# Design review: a nanobody against a bacterial YhcH/YjgK/YiaL family protein

The surface covered by this nanobody consisted mostly of beta strands and the loops around them, on a bacterial protein of the YhcH/YjgK/YiaL family. It mixed acidic and basic side chains with exposed backbone and patches of valine, leucine and aromatic residues. All structures and binding effects described here came from computation, and none was measured.

Target sequence: MIIDTLANMELYKDFNEKIYKGLTFLKETDVATLPVGRYDIDGDAVFALVQEYETKPLDECRWEAHYKYTDIQYVVQGAEQMGYTNIAGTTKTEDRPADDVYFLVAVGDLLQVKEGFFAVFTPEDAHMPGIAIEEPKPIKKVVIKVAL

Starting nanobody: QVQLQESGGGLVQAGGSLRLSCAASGRTSSINIMGWFRKAPGKEREFVAAISWSGGSTYYADSVKGRFAFSRDNAKNTVYLQMNSLKPEDTAVYYCVADSYGYDLQRPSGSYDYWGQGTQVTVSS

The predicted pose of the binder on its target:
């Protein structure tokens, strides 16, 4: 798991080529103006999902993990808390393999992710996105899917 | 728990219009996404459209883009699918769906938490 500001993206240049390609898209594209939808960066290997929603109380959020893709979750406008723990010691409760997602019972830490910051969640990272800091508020987020 | 009730289906001639409604009840504050799927005879279930519950952003399958409009009313417990320029290929049972955990509007699979019972749309040539 990584949390950092997009301004520090050059620290990750040699970490993973596809992740850096995703970060480069975030830097070079005015994502604040993009409509909700999918945008291909490198076909199915790297693509962006532009999302808009309202954050929720913690008790309405769920722990999830992925099988095939690493997430880069970038906050464009607003802020949310994201839960994090490693999948070791978690318990799968529901499986949606066609959507590359499964749900978990987990105990972890809450991290605030605000405008201009990104989090990287690999298949080893259980995460709980969309948590309201105080009251539910609108957020714009880009999720870059990076194939393993 | 969320319950979904579709209405507004029926028979219409090609080129015509229909408006589908989906009323949500129960714990509607937990809903992130509403959507529509359709099932035609001899075909697999097909994604039609999705809407962000709170933000009102929409996403459409290519086969309906520009002809269908998905909206939410001011009461925030009912969504509408306005279907214009209908074709015989649009004939299907249309299902309202809701998800409490996902935020991705592009979910072509049927992995939504809640499903309505369906409403029949028939487009005659």
């Amino acid at each position: 798991m990584i949390i950092d500001t997009l301004a520090n993206m050059e620290l990750y240049k040699d970490f993973n080529e596809k992740i850096y390609k995703g970060l480069t898209f975030l830097k070079e594209t005015d994502v604040a103006t993009l409509p909700v939808g999918r945008y291909d960066i490198d076909g199915d290997a790297v693509f962006a999902l532009v999302q808009e929603y309202e954050t929720k109380p913690l008790d309405e959020c769920r722990w999830e993990a992925h099988y095939k893709y690493t997430d880069i979750q970038y906050v464009v406008q607003g802020a949310e808390q994201m839960g994090y723990t490693n999948i070791a010691g978690t318990t799968k409760t529901e499986d949606r393999p066609a959507d590359d997602v499964y749900f978990l019972v987990a105990v972890g830490d809450l991290l605030q992710v605000k405008e201009g910051f990104f989090a990287v969640f690999t298949p080893e990272d259980a995460h709980m996105p969309g948590i309201a800091i105080e009251e539910p508020k609108p957020i714009k987020k880009v999720v870059i899917k990076v194939a393993l | 728990q969320v319950q979904l009730q579709e209405s507004g289906g029926g028979l219409v001639q090609a080129g015509g219009s229909l408006r589908l409604s989906c009323a949500a009840s129960g714990r509607t504050s937990s809903i992130n996404i509403m959507g529509w799927f359709r099932k035609a005879p001899g075909k697999e279930r097909e994604f039609v459209a999705a809407i962000s519950w709170s933000g009102g952003s929409t996403y459409y399958a290519d086969s309906v883009k520009g002809r269908f409009a998905f909206s939410r009313d001011n009461a925030k417990n009912t969504v509408y699918l306005q279907m214009n320029s209908l074709k015989p290929e649009d004939t299907a049972v249309y299902y309202c769906v809701a998800d409490s955990y996902g935020y991705d509007l592009q979910r072509p699979s049927g992995s939504y938490d809640y499903w309505g019972q369906g409403t029949q749309v028939t487009v005659s040539s």

Residues are numbered sequentially along each chain, without an antibody numbering scheme. In the starting model, the binder's CDR1 loop met the target's Lys56, and CDR2 lay against Val36, Gly37, Glu52 and Glu54. CDR3 spread across the target's Val36, Arg38, Leu49, Tyr53, Arg62, Arg96 and Phe103. Every mutation below was made in the nanobody, and each variant was compared with the current lead, the best design up to that point.

## 1. Asparagine 32 to leucine and serine 111 to aspartate

Asn32 in CDR1 hydrogen-bonded to the target's Lys56. Ser111 in CDR3 rested on the target's Arg96 and made a backbone hydrogen bond to it.

For this variant, we'd expect binding to be much weaker than the starting design's, which remained the lead. No reliable pose emerged. Leucine cannot replace the asparagine side chain's hydrogen bonding, and aspartate may have been repelled by nearby target acids, but either mutation could have been responsible.

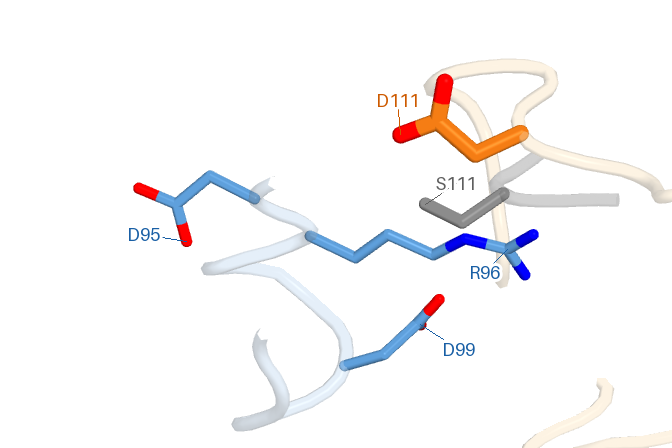
Serine 111 to aspartate beside the target's Asp95, Arg96 and Asp99, with the old side chain gray, the new one orange and target residues blue. Each close-up shows one of several predicted models, with close polar atoms joined by dashes; some don't hold up in repeat predictions, and the text doesn't count them.

## 2. Serine 109 to tyrosine

Ser109 in CDR3 only grazed the target's Ala98 and Asp99.

The takeaway was that predicted binding held steady, and the mutation was not kept. Tyrosine merely brushed Ala98, suggesting that this peripheral position offered a large ring little to rest on. A new hydrogen bond between the binder's Ser29 and the target's Glu60 brought no evident benefit.

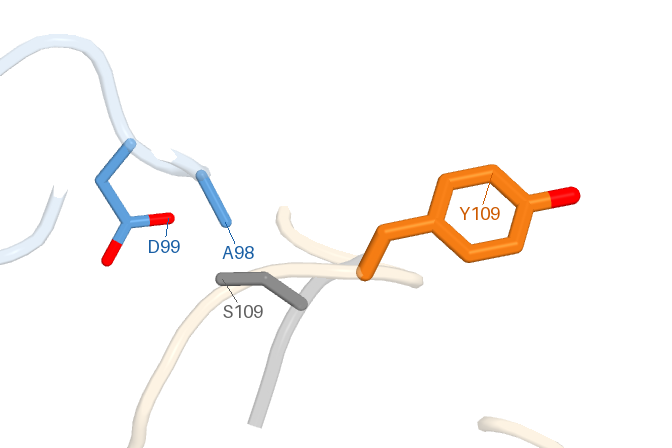
Serine 109 to tyrosine near the target's Ala98 and Asp99.

## 3. Tyrosine 103 to isoleucine

The ring of Tyr103 in CDR3 lay against the target's Tyr53.

The computed effect on binding, judged against the current lead, was a reduction, so tyrosine stayed. The isoleucine variant could not be placed with confidence. A branched aliphatic side chain probably made a poor substitute for a flat ring against the target's tyrosine.

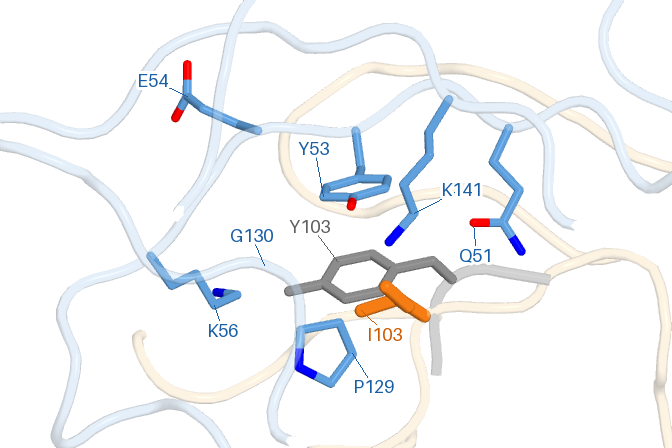
Tyrosine 103 to isoleucine, with target residues including Gln51, Tyr53, Glu54 and Lys56.

## 4. Aspartate 113 to valine

Asp113 in CDR3 formed a salt bridge with the target's Arg96, while also sitting near the like charge of its Glu94.

The verdict was improved predicted binding, and this variant became the current lead. Val113 nestled against Arg96. Relief from repulsion, together with nonpolar contact, may have outweighed the lost salt bridge. CDR1 also adjusted, with backbone hydrogen bonds to the target's Lys56 now coming from Ser29 and Ile31 instead of Ser30, so the gain may not have been entirely local.

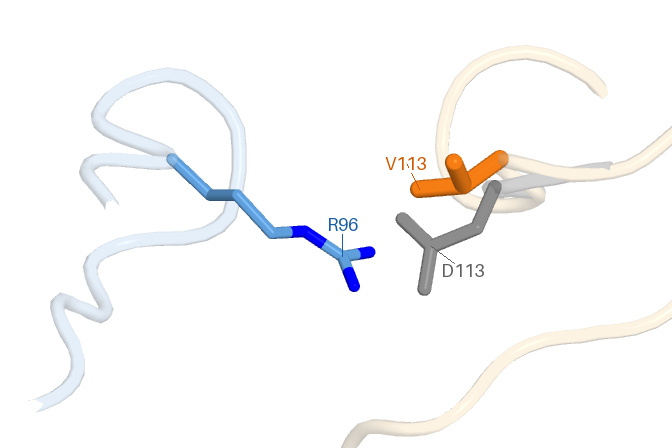
Aspartate 113 to valine beside the target's Arg96, with the old binder laid onto the new pose.

## 5. Serine 30 to glycine and asparagine 32 to tyrosine

Both CDR1 residues faced the target's Lys56, Ser30 touching it lightly and Asn32 hydrogen-bonding to it.

We'd expect this variant to bind far more weakly than the current lead, and neither mutation was retained. Its pose was uncertain. Glycine may have loosened the loop, or tyrosine may have been too bulky to preserve the hydrogen bond. Both replacements of Asn32 had now fared badly, though each came with a second mutation.

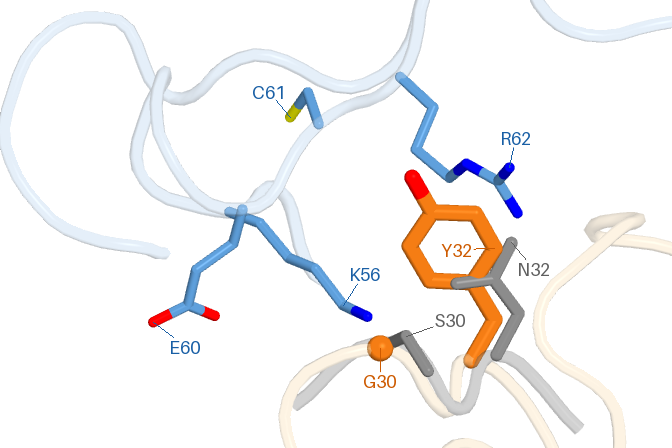
Asparagine 32 to tyrosine and serine 30 to glycine near the target's Lys56, Glu60, Cys61 and Arg62.

## 6. Serine 30 to arginine and tyrosine 59 to aspartate

In the current lead, Ser30 skimmed the target's Lys56, and Tyr59 in CDR2 made slight contact with its Val36.

Here the takeaway was a sharp deterioration in predicted binding, and the pair was dropped. The model settled on no dependable arrangement. Arginine could have brought positive charge too near the target's Lys56 and Arg62, while aspartate replaced a ring with a charge beside a nonpolar patch. Their effects could not be separated.

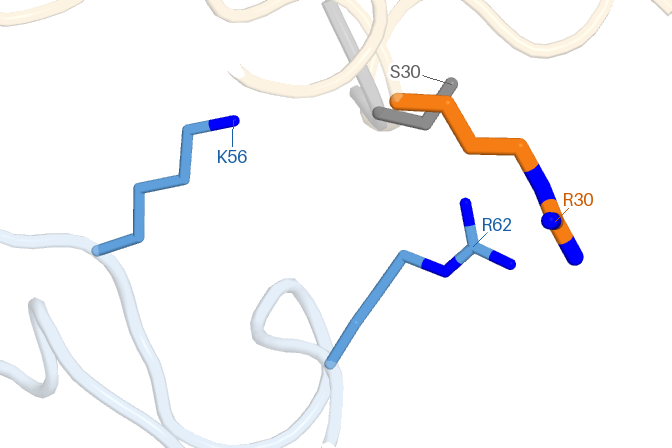
Serine 30 to arginine near the target's Lys56 and Arg62, with the variant laid onto the earlier design's pose.

## 7. Glutamine 106 to serine

Gln106 in CDR3 lay over the target's Gly37 and hydrogen-bonded to the backbone of its Arg38.

The modelled effect on binding was a large improvement, making this variant the current lead. Ser106 made only glancing contact with the target's Arg38 and Leu49, so new contacts did not explain the gain. Possibly the shorter side chain let the loop settle more comfortably, or avoided the cost of immobilizing a flexible glutamine.

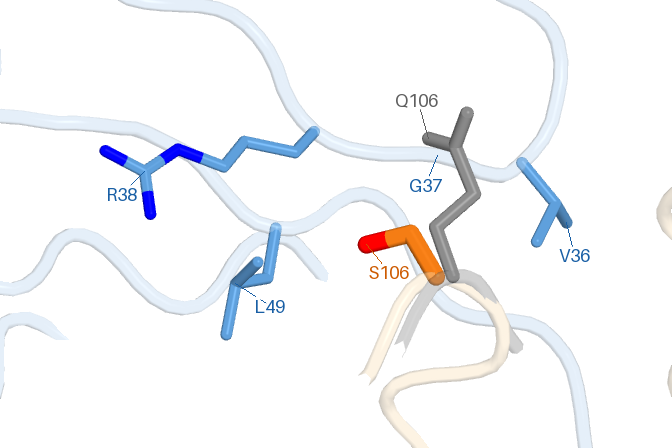
Glutamine 106 to serine among the target's Val36, Gly37, Arg38 and Leu49.

## 8. Methionine 34 to valine and glycine 55 to alanine

Met34 in CDR1 had no consistent contact with the target, and Gly55 in CDR2 just reached the target's Glu54.

The computed verdict was improved binding, and both mutations entered the current lead. Val34 likewise stayed off the target, whereas Ala55 fitted against its Glu52 and Tyr53. The added methyl group may have filled a small gap, but valine could also have helped by altering the loop's support, and neither was tested alone.

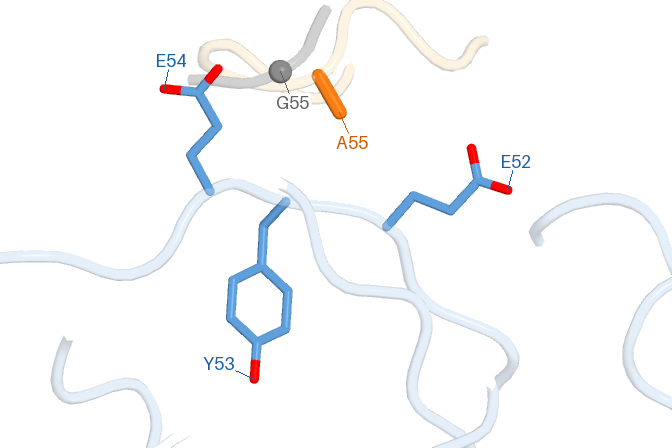
Glycine 55 to alanine beside the target's Glu52, Tyr53 and Glu54.

## 9. Tyrosine 103 to histidine

By this stage, Tyr103 in CDR3 rested on both Gln51 and Tyr53 of the target.

For the histidine variant, we'd expect binding on par with the current lead's, and tyrosine was retained. His103 kept both contacts. Taken with the isoleucine result, this suggested that a flat aromatic side chain mattered more here than tyrosine's hydroxyl or exact size.

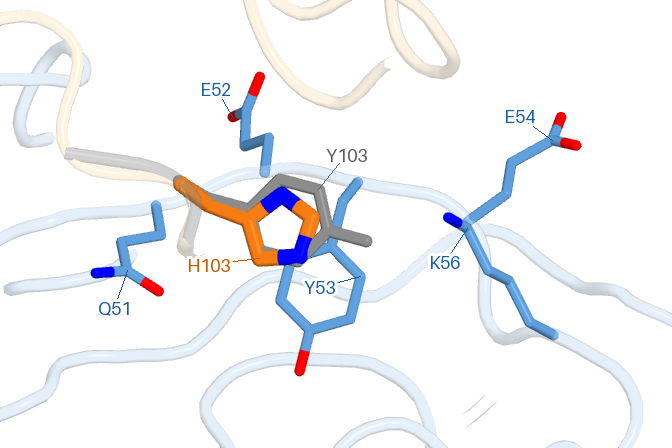
Tyrosine 103 to histidine along the target's Gln51, Glu52, Tyr53, Glu54 and Lys56.

## 10. Arginine 107 to leucine

Arg107 in CDR3 sat close to the target's Arg96, putting two positive charges near each other.

The takeaway was that predicted binding deteriorated greatly, so arginine stayed. Leu107 found no lasting contact with the target, although the binder's Tyr101 gained a hydrogen bond to the target's Glu64. The contacts did not account for the loss. Arginine may have supported the shape of CDR3 or complemented the acidic residues in the wider region.

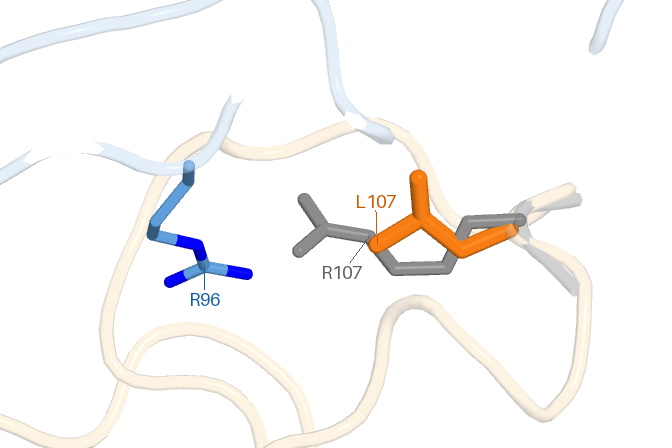
Arginine 107 to leucine near the target's Arg96.

## 11. Alanine 55 to asparagine

Ala55 in CDR2 was tucked against the target's Glu52 and Tyr53.

The predicted effect on binding, relative to the current lead, was a steep reduction, and alanine was kept. No trustworthy pose was found. Since the position had accommodated glycine and alanine, asparagine was probably too large or too polar for the space.

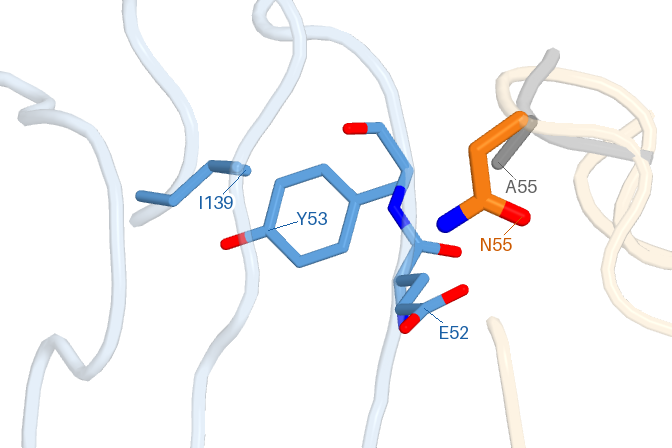
Alanine 55 to asparagine near the target's Glu52, Tyr53 and Ile139, with the variant laid onto the earlier design's pose.

## 12. Serine 54 to phenylalanine

Ser54 in CDR2 lay against the target's Glu54 and hydrogen-bonded to its backbone.

The verdict was greatly reduced predicted binding, and the mutation was discarded. Phe54 made contact with the target's Tyr53 and Glu54, but the binder shifted and the serine's hydrogen bond was gone. The binder also lost the hydrogen bonds from Asn32 to the target's Lys56 and from Ser52 to the target's Glu52 backbone, along with Ala55's contact with the target's Tyr53. Making room for the ring apparently pulled its neighbors out of position.

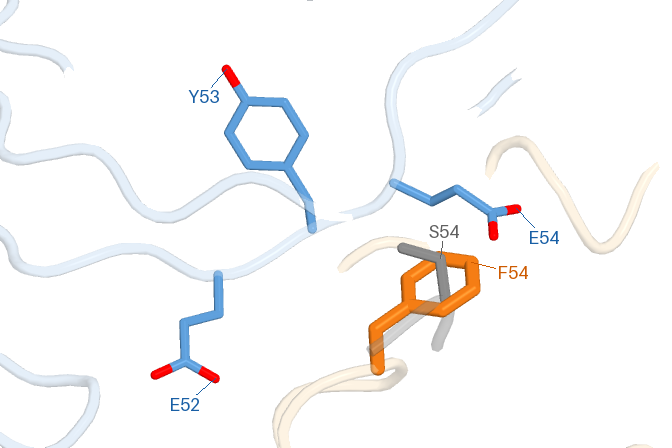
Serine 54 to phenylalanine beside the target's Glu52, Tyr53 and Glu54.

## 13. Tyrosine 101 to threonine and arginine 107 to glutamate

In CDR3, Tyr101 covered the target's Val101 and Phe103, while Arg107 remained near the target's Arg96.

We'd expect binding far weaker than the current lead's, and neither mutation went forward. The complex could not be modelled confidently. Threonine would cover less of the hydrophobic patch, and glutamate, although opposite in charge to Arg96, removed an arginine that had already proved hard to replace. Either loss might have sufficed.

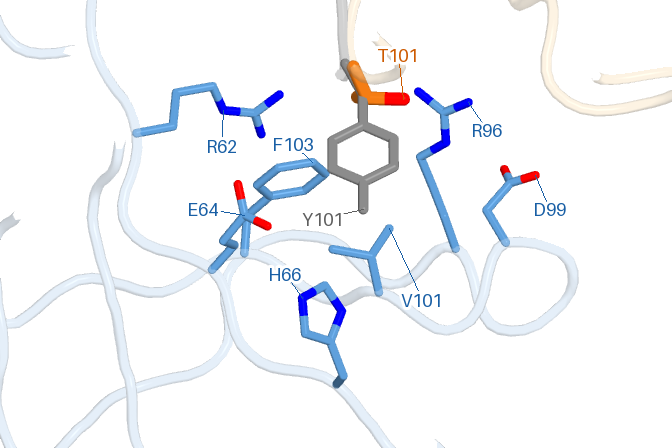
Tyrosine 101 to threonine among target residues including Arg62, Glu64, Val101 and Phe103, with the variant laid onto the earlier design's pose.

## 14. Serine 106 to glutamine

Ser106 in CDR3 lightly touched the target's Arg38 and Leu49, and this mutation restored the starting residue.

The takeaway was that modelled binding deteriorated, so serine remained. Gln106 recovered its hydrogen bond to the Arg38 backbone. With serine now favored in two backgrounds, that bond seemed insufficient to repay the cost of accommodating the longer side chain.

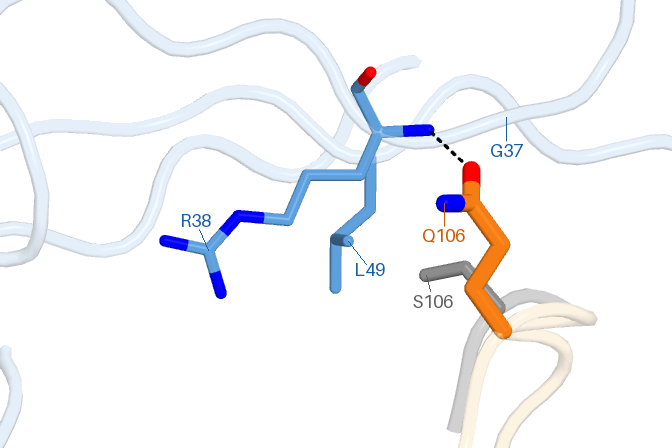
Serine 106 to glutamine near the target's Gly37, Arg38 and Leu49.

## 15. Leucine 105 to glycine

Leu105 in CDR3 made hydrophobic contact with the target's Val36.

The computed effect on binding was a large reduction, and leucine was retained. The variant had no well-defined placement on the target. Glycine removed the nonpolar side chain and probably made CDR3 more flexible, both plausible causes.

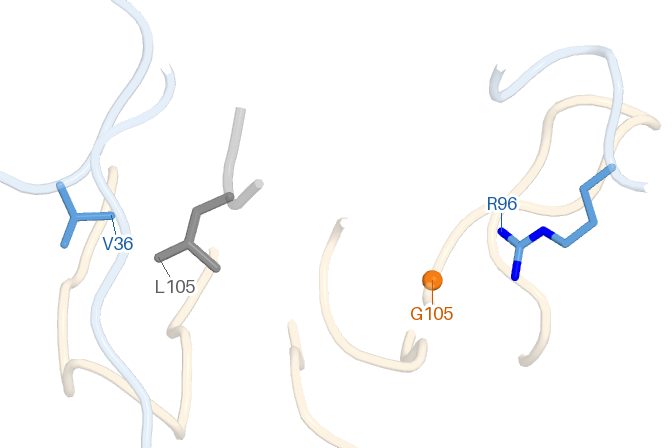
Leucine 105 to glycine with the target's Val36 and Arg96, the variant laid onto the earlier design's pose.

## 16. Serine 57 to isoleucine

Ser57 in CDR2 sat against the target's Val36 and Glu52 and hydrogen-bonded to the glutamate.

The verdict was much reduced predicted binding, leaving the current lead unchanged. No convincing pose resulted. Isoleucine might have suited Val36, but it lacked a hydroxyl for Glu52 and probably crowded the site.

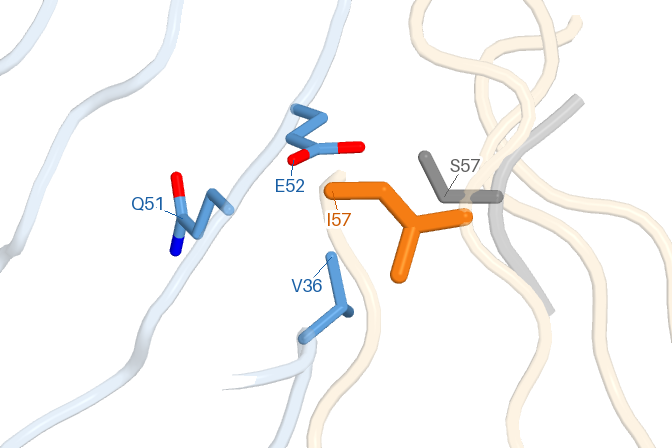
Serine 57 to isoleucine near the target's Val36, Gln51 and Glu52, with the variant laid onto the earlier design's pose.

## The resulting design and what the target favored

The best design overall was variant 8, which carried methionine 34 to valine, glycine 55 to alanine, glutamine 106 to serine and aspartate 113 to valine. It was predicted to bind far better than the starting nanobody, with a confidently modelled interface.

Final nanobody: QVQLQESGGGLVQAGGSLRLSCAASGRTSSINIVGWFRKAPGKEREFVAAISWSAGSTYYADSVKGRFAFSRDNAKNTVYLQMNSLKPEDTAVYYCVADSYGYDLSRPSGSYVYWGQGTQVTVSS

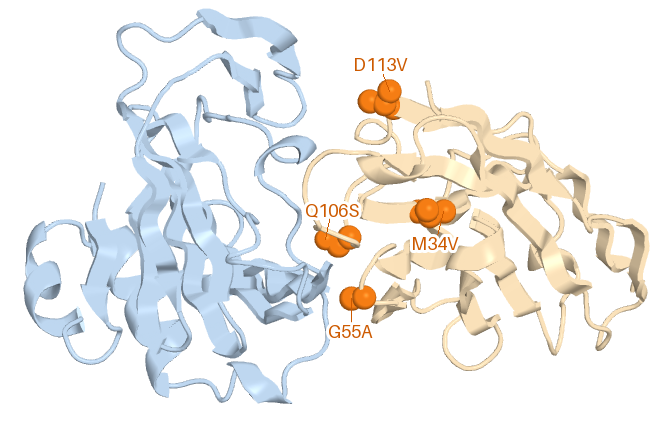
The whole final complex, with the target pale blue, the binder pale orange and side chains that differ from the start as orange spheres.

Along the target's strand from Glu52 to Glu54, the predictions favored small CDR2 side chains: hydrogen-bonding serines at binder positions 52, 54 and 57, and alanine at 55. The binder's Asn32 supplied a hydrogen bond to the target's Lys56 and appeared worth keeping, although it was never mutated alone.

In CDR3, they favored an aromatic ring at 103 against the target's Gln51 and Tyr53, leucine at 105 against its Val36, and a short serine at 106. The binder's Tyr101 covered the target's Val101 and Phe103, though its contribution was not isolated. Around the target's Arg96, the binder kept a salt bridge from Asp99 and a backbone hydrogen bond from Ser111, while valine was preferred to aspartate at 113 and arginine to leucine at 107.

The predictions argued against adding bulk at binder positions 54, 55 and 57, removing the ring at 103 or the side chain at 105, and replacing Arg107 merely because a like charge lay nearby. They also cautioned against valuing a polar contact for its own sake, since giving up a salt bridge at 113 and a hydrogen bond at 106 each came with better predicted binding.